Researcher: The binder covers a mostly helical surface of an HTH domain-containing protein from Bacteroides fragilis, where hydrophobic side chains lie among charged ones.

The target sequence is: MKTLDRIRKIVQLHKLIQTERTGSSKKLSFSLNLSQRTVQLYLDELRDMGAEVLYDQIRCTYYYKNRFDIEFHLSIVVEEKNK

The starting minibinder is: SSSESLEEIELIMKLAVLMLYREYERGKEPFDEDTYNEIVEEIEEEYKDDPEKAERAKEIFKKEWEKVKEKIKQ

This is the structural model for those sequences.
Amino acid sequence: MKTLDRIRKIVQLHKLIQTERTGSSKKLSFSLNLSQRTVQLYLDELRDMGAEVLYDQIRCTYYYKNRFDIEFHLSIVVEEKNK
Amino acid sequence: SSSESLEEIELIMKLAVLMLYREYERGKEPFDEDTYNEIVEEIEEEYKDDPEKAERAKEIFKKEWEKVKEKIKQ
Repeated sequence: MKTLDRIRKIVQLHKLIQTERTGSSKKLSFSLNLSQRTVQLYLDELRDMGAEVLYDQIRCTYYYKNRFDIEFHLSIVVEEKNK
Repeated sequence: SSSESLEEIELIMKLAVLMLYREYERGKEPFDEDTYNEIVEEIEEEYKDDPEKAERAKEIFKKEWEKVKEKIKQ
């Protein structure tokens, strides 16, 4: 998979988690055209960036427990180094 | 790709640079000319049917790339 293809899928996953509309990892696998293993790897990449990603079995969705935004995270990294 | 909004393109480019910065934090040196050119080529291929999106994506990628490179030099 090319670099941008992977990045695009992670952004799509992030947006679904933000809006709490993911479904289970199996449904995400179909929605993103990825294996379930790859879905878990991308969830782990988001966690490595500081996201607390949890699964709500009643609503059948992943969600962020903390406020996590890719654009905000990148801004923090840049600002921290300058200060 | 053809259905992506400008906001989604911005997030994609910023995340691409962020992931390179994380590799740098792990002791690698990903901010080199070959890596830059490779990603620019991917952008041009991805958006070849929409030149305005291609140019906007390259502009965002270049801007974020340079911001992080300058930060690393400090």

Modeller: The binder's first helix lies across target Ile7, Ile10, Val11, Met49 and Leu74, its second meets Leu4, and its third reaches Val77. All structures and binding outcomes here are computed, not measured.

Researcher: The first mutant combines Tyr24Phe and Ile72Thr. Binder Tyr24 grazes target Lys81, and Ile72 has no lasting contact. Is predicted affinity enhanced over the starting design?

Modeller: No, it is comparable, so the starting design stays. Neither new residue keeps a contact, suggesting that both positions are peripheral.

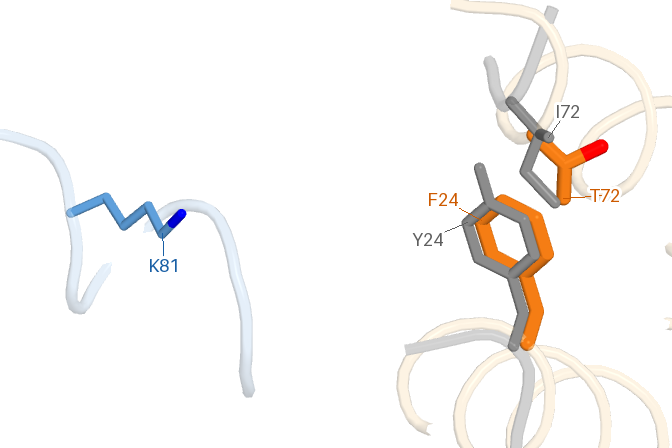
Tyr24Phe and Ile72Thr with target Lys81; close-ups show old side chains gray, new ones orange and target residues blue. The close-ups each come from a single predicted structure, whose polar contacts are dashed; only those that persist from model to model count as bonds in the text.

Researcher: Take Lys14Thr with Met19Trp. Lys14 lies against target Leu74 and salt-bridges Glu71, while Met19 touches Ile7 and Ile10. Is modelled binding worse?

Modeller: No, it's better, and both swaps carry forward. Thr14 gives up the salt bridge but adds target Ile70, and Trp19 extends to Arg6 and Glu45. Binder Arg26 also pairs with Glu45. Broader packing may explain the gain, though neither swap can be credited alone.

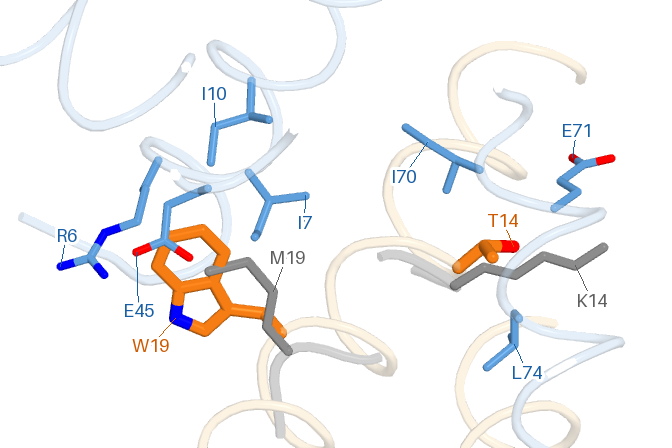
Met19Trp and Lys14Thr with target Arg6, Ile7, Ile10, Glu45, Ile70, Glu71 and Leu74.

Researcher: Leu11 now rests on target Val11 and Glu71. Does Leu11Thr give better predicted affinity than the best design so far?

Modeller: No, poorer. Threonine keeps only Val11, and binder Glu8 loses its salt bridge to target Lys15. A shorter, more polar side chain probably covers this patch less well.

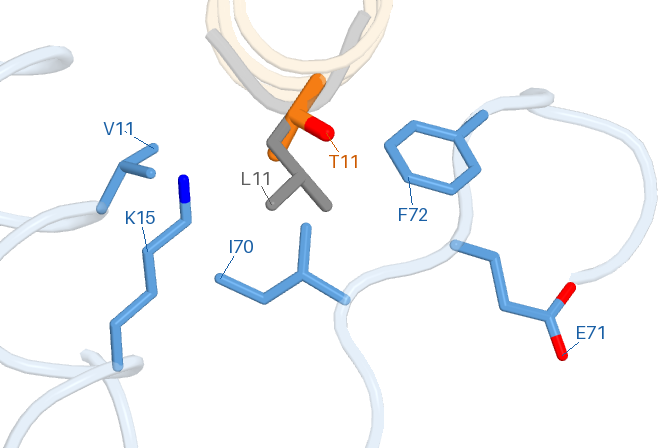
Leu11Thr with target Val11, Lys15, Ile70, Glu71 and Phe72.

Researcher: Met13 touches target Leu4, and Leu15 nestles among Ile7, Ile10, Val11, Met49 and Ile70. Can a mutant with Met13Trp and Leu15Tyr out-bind the best design so far?

Modeller: No, it is predicted to fall far short. Trp13 still meets Leu4 and Tyr15 hydrogen-bonds to target Glu45, but the binder shifts, pulling its Ile12 off Ile7 and Arg8. Either larger ring could be crowding the interface.

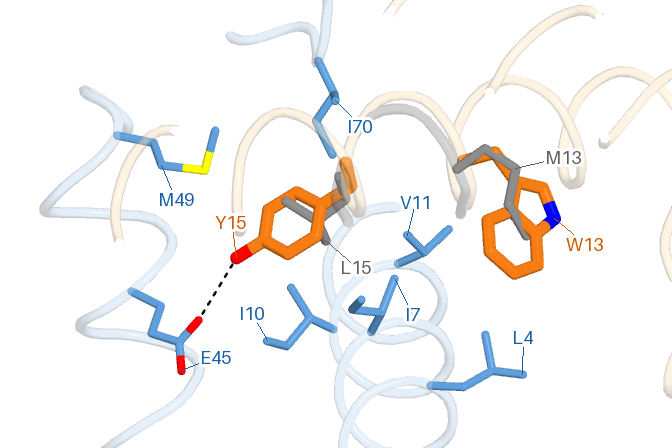
Leu15Tyr and Met13Trp with target Leu4, Ile7, Ile10, Val11, Glu45, Met49 and Ile70.

Researcher: Ile43, in the second helix, sits against target Leu4. True or false: Ile43Trp is expected to bind less tightly.

Modeller: True. Tryptophan still touches Leu4, so the contacts don't explain the loss. Its bulk may fit poorly here.

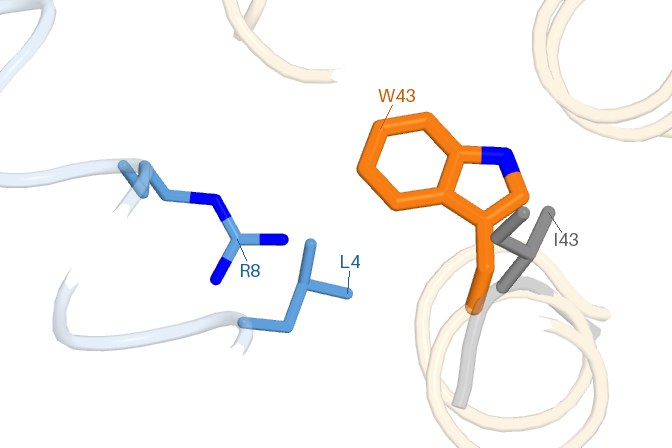
Ile43Trp with target Leu4 and Arg8.

Researcher: Does Leu11Ala with Ile43Leu enhance predicted affinity? The old residues meet target Val11 and Glu71, and Leu4, respectively.

Modeller: No, it is greatly diminished, and the binder has no reliable placement. Shortening Leu11 may hurt, as it seems to with threonine, but Ile43Leu could contribute too.

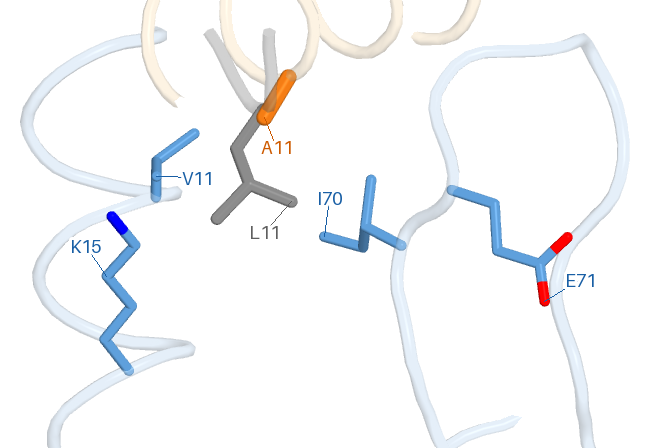
Leu11Ala with target Val11, Lys15, Ile70 and Glu71.

Researcher: Binder Glu8 forms a salt bridge with target Lys15. Is Glu8Arg worse at binding in the model?

Modeller: Yes, worse. The new arginine sits near the target's Arg8, which loses its salt bridge to binder Glu4. Repulsion in this positive region is the likely cause.

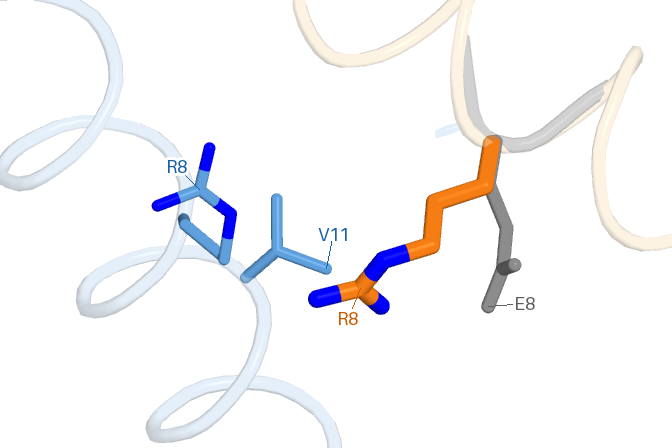
Glu8Arg with target Arg8 and Val11, the old binder overlaid on the new pose.

Researcher: Val68, in the third helix, only brushes target Leu74 and Val78. Does Val68Ala give better computed affinity?

Modeller: No, far poorer. Alanine makes no stable contact, and binder Leu11 and Thr14 both leave target Glu71. Valine's slight contacts hardly explain so large a loss; perhaps it helps hold the binder's helices in position.

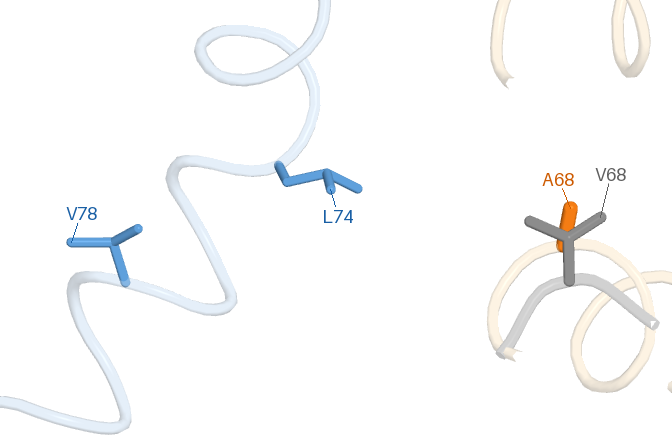
Val68Ala with target Leu74 and Val78.

Researcher: Leu15 occupies the hydrophobic patch around target Ile7, Ile10 and Met49. Can Leu15Ala out-bind the best design so far?

Modeller: No, the prediction puts it far behind. Alanine just skims Ile7, Val11 and Ile70, and binder Ile12 loses Ile7. A methyl group probably leaves the patch underfilled.

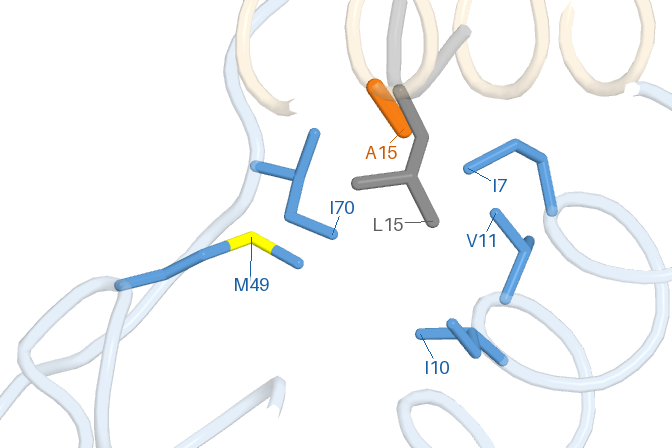
Leu15Ala with target Ile7, Ile10, Val11, Met49 and Ile70.

Researcher: Now pair Leu15Ala, at that same patch, with Arg22Val. Arg22 salt-bridges target Glu45 and Asp48, hydrogen-bonds to Asp48's backbone and touches Met49. True or false: modelled binding is less tight than in the best design so far.

Modeller: True, by a wide margin. Ala15 again makes only glancing contacts, and Val22 touches Asp48 and Met49 without the polar bonds. Since Leu15Ala alone costs so much, Arg22Val's share is unclear.

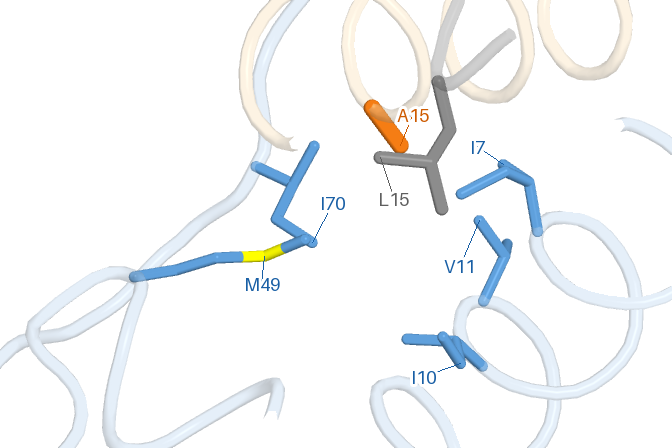
Leu15Ala in the double mutant, with target Ile7, Ile10, Val11, Met49 and Ile70.

Researcher: Glu4, near the binder's N-terminus, pairs with target Arg8, and Arg26 with Glu45. Do Glu4Met and Arg26Leu together enhance predicted affinity?

Modeller: No, it is sharply diminished. Neither hydrophobic replacement holds on to the target. Losing the salt bridges probably matters, though their effects can't be separated here.

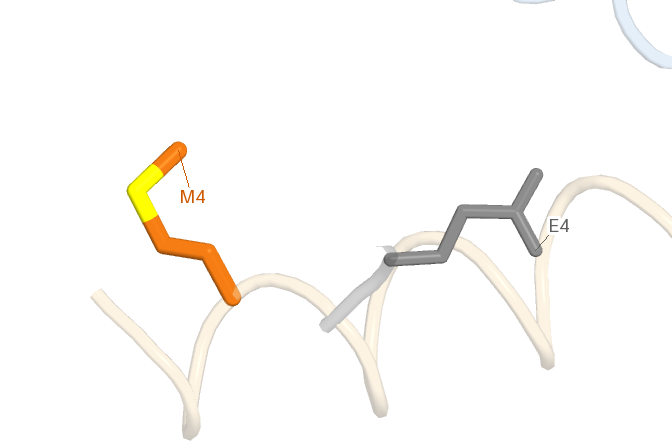
Glu4Met, with the old binder overlaid on the new pose and no target residue near enough to draw.

Researcher: Is Glu4Tyr, which replaces that same partner of target Arg8, expected to bind worse?

Modeller: Yes, worse. Tyrosine hydrogen-bonds to Arg8, but a neutral hydroxyl seems a poor substitute for a negative charge. Binder Arg22 also loses its bond to the backbone of target Asp48.

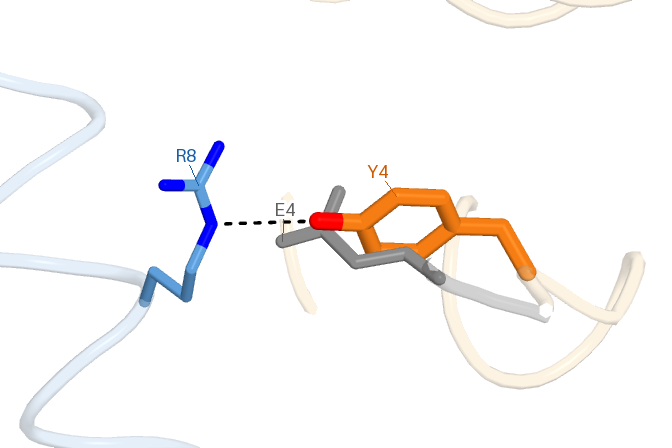
Glu4Tyr with target Arg8.

Researcher: Binder Glu10 lies close to target Glu71. Does Glu10Arg give better predicted affinity?

Modeller: Yes, better, and it joins the best design so far. Arg10 leans on Glu71 without a salt bridge, so relief of repulsion is the likely benefit. Binder Arg26 also picks up target Asp48, but that happens in some weaker mutants too.

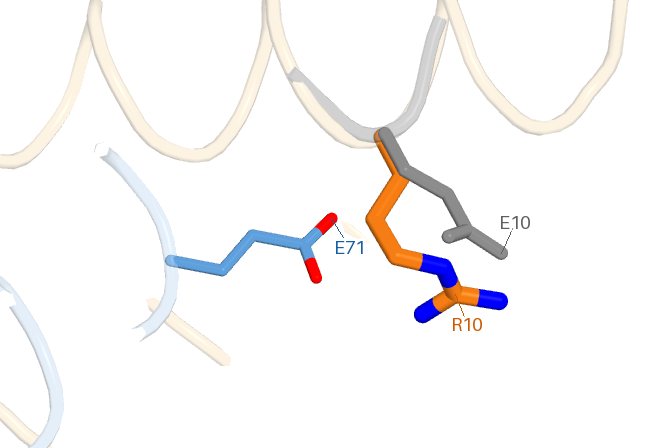
Glu10Arg with target Glu71.

Researcher: Ile12 contacts target Ile7, Arg8 and Val11. Can Ile12Leu out-bind the best design so far?

Modeller: No, it falls short in the prediction. Leucine keeps Ile7 and Arg8 but loses Val11, and binder Leu11 leaves target Glu71. The two isomers are the same size, so branching probably matters.

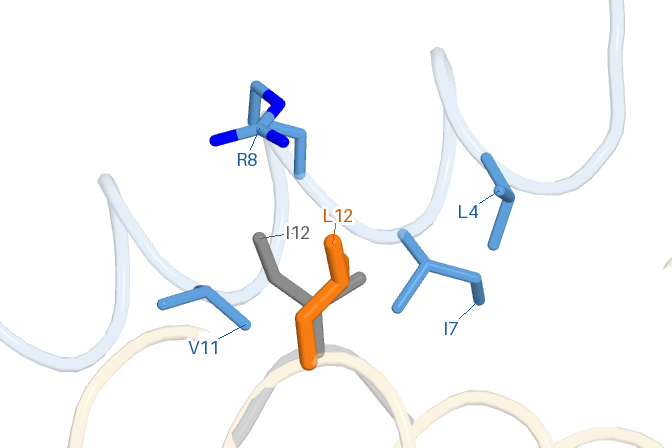
Ile12Leu with target Leu4, Ile7, Arg8 and Val11.

Researcher: Glu42 lies against target Lys2, Thr3 and Leu4, hydrogen-bonding to the backbone of the latter two. True or false: Glu42Ala is predicted to bind less tightly.

Modeller: True, much less tightly, with no trustworthy pose. Glutamate probably caps the start of the target's first helix, accepting hydrogen bonds from exposed backbone NH groups, which alanine's side chain cannot do.

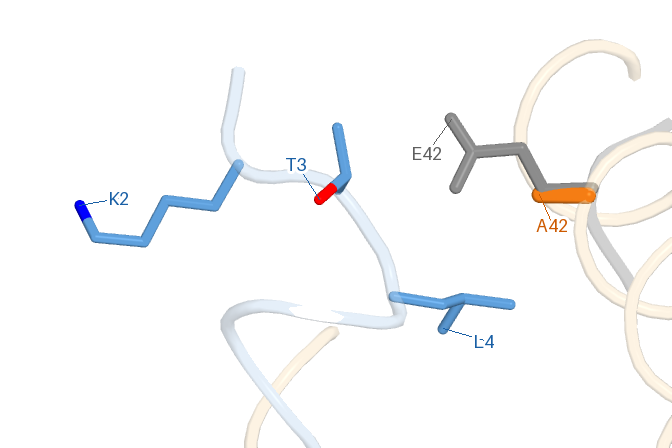
Glu42Ala with target Lys2, Thr3 and Leu4.

Researcher: Glu46 rests on and salt-bridges target Arg8, with Asp5 nearby. Does Glu46Asp enhance computed affinity?

Modeller: Yes, and the swap is kept. Aspartate pairs with both Lys2 and Arg8, though it remains near Asp5. Binder Tyr47 gains a hydrogen bond to Arg8, while Ile12 loses target Val11. The shorter acid seems better placed between the two positive residues.

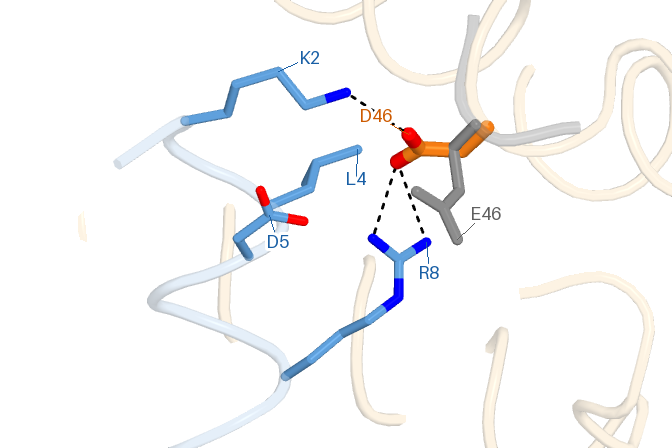
Glu46Asp with target Lys2, Leu4, Asp5 and Arg8.

Researcher: Which design is best overall?

Modeller: The one carrying Glu10Arg, Lys14Thr, Met19Trp and Glu46Asp. It has a confidently modelled interface and is predicted to bind far better than the starting design.

Its sequence is: SSSESLEEIRLIMTLAVLWLYREYERGKEPFDEDTYNEIVEEIEEDYKDDPEKAERAKEIFKKEWEKVKEKIKQ

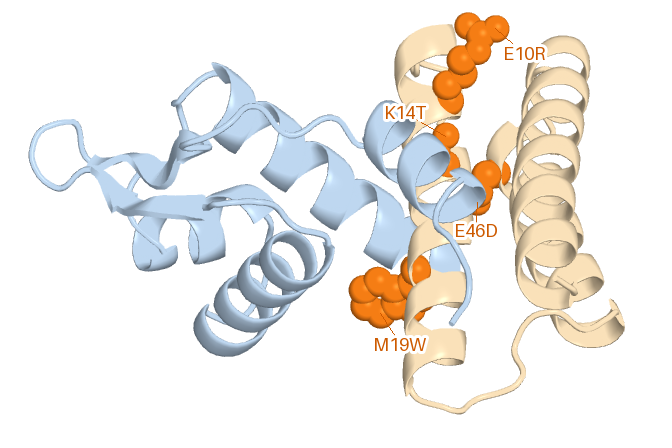
The final complex, with the target pale blue, the binder pale orange and the changed side chains as orange spheres.

Researcher: What does this target want from a binder?

Modeller: The predictions favor a well-fitted hydrophobic centre: binder Leu15, Leu11 and Ile12 over target Ile7, Ile10, Val11 and Ile70, flanked by Thr14 and Trp19 as a pair. They also favor keeping Ile43 and Val68, despite their modest contacts.

Around that centre, they favor acids at binder positions 4, 8 and 46, especially aspartate at 46, facing target Lys2, Arg8 and Lys15. Glu42 should keep its bonds to the target's backbone. Arginine suits position 10, near target Glu71, and probably 22 and 26, facing Glu45 and Asp48, though those two are never changed alone.

They argue against shrinking Leu11, Leu15 or Val68, putting large rings at 43 or at 13 and 15 together, and trading salt bridges for neutral or like-charged side chains at 4 and 8.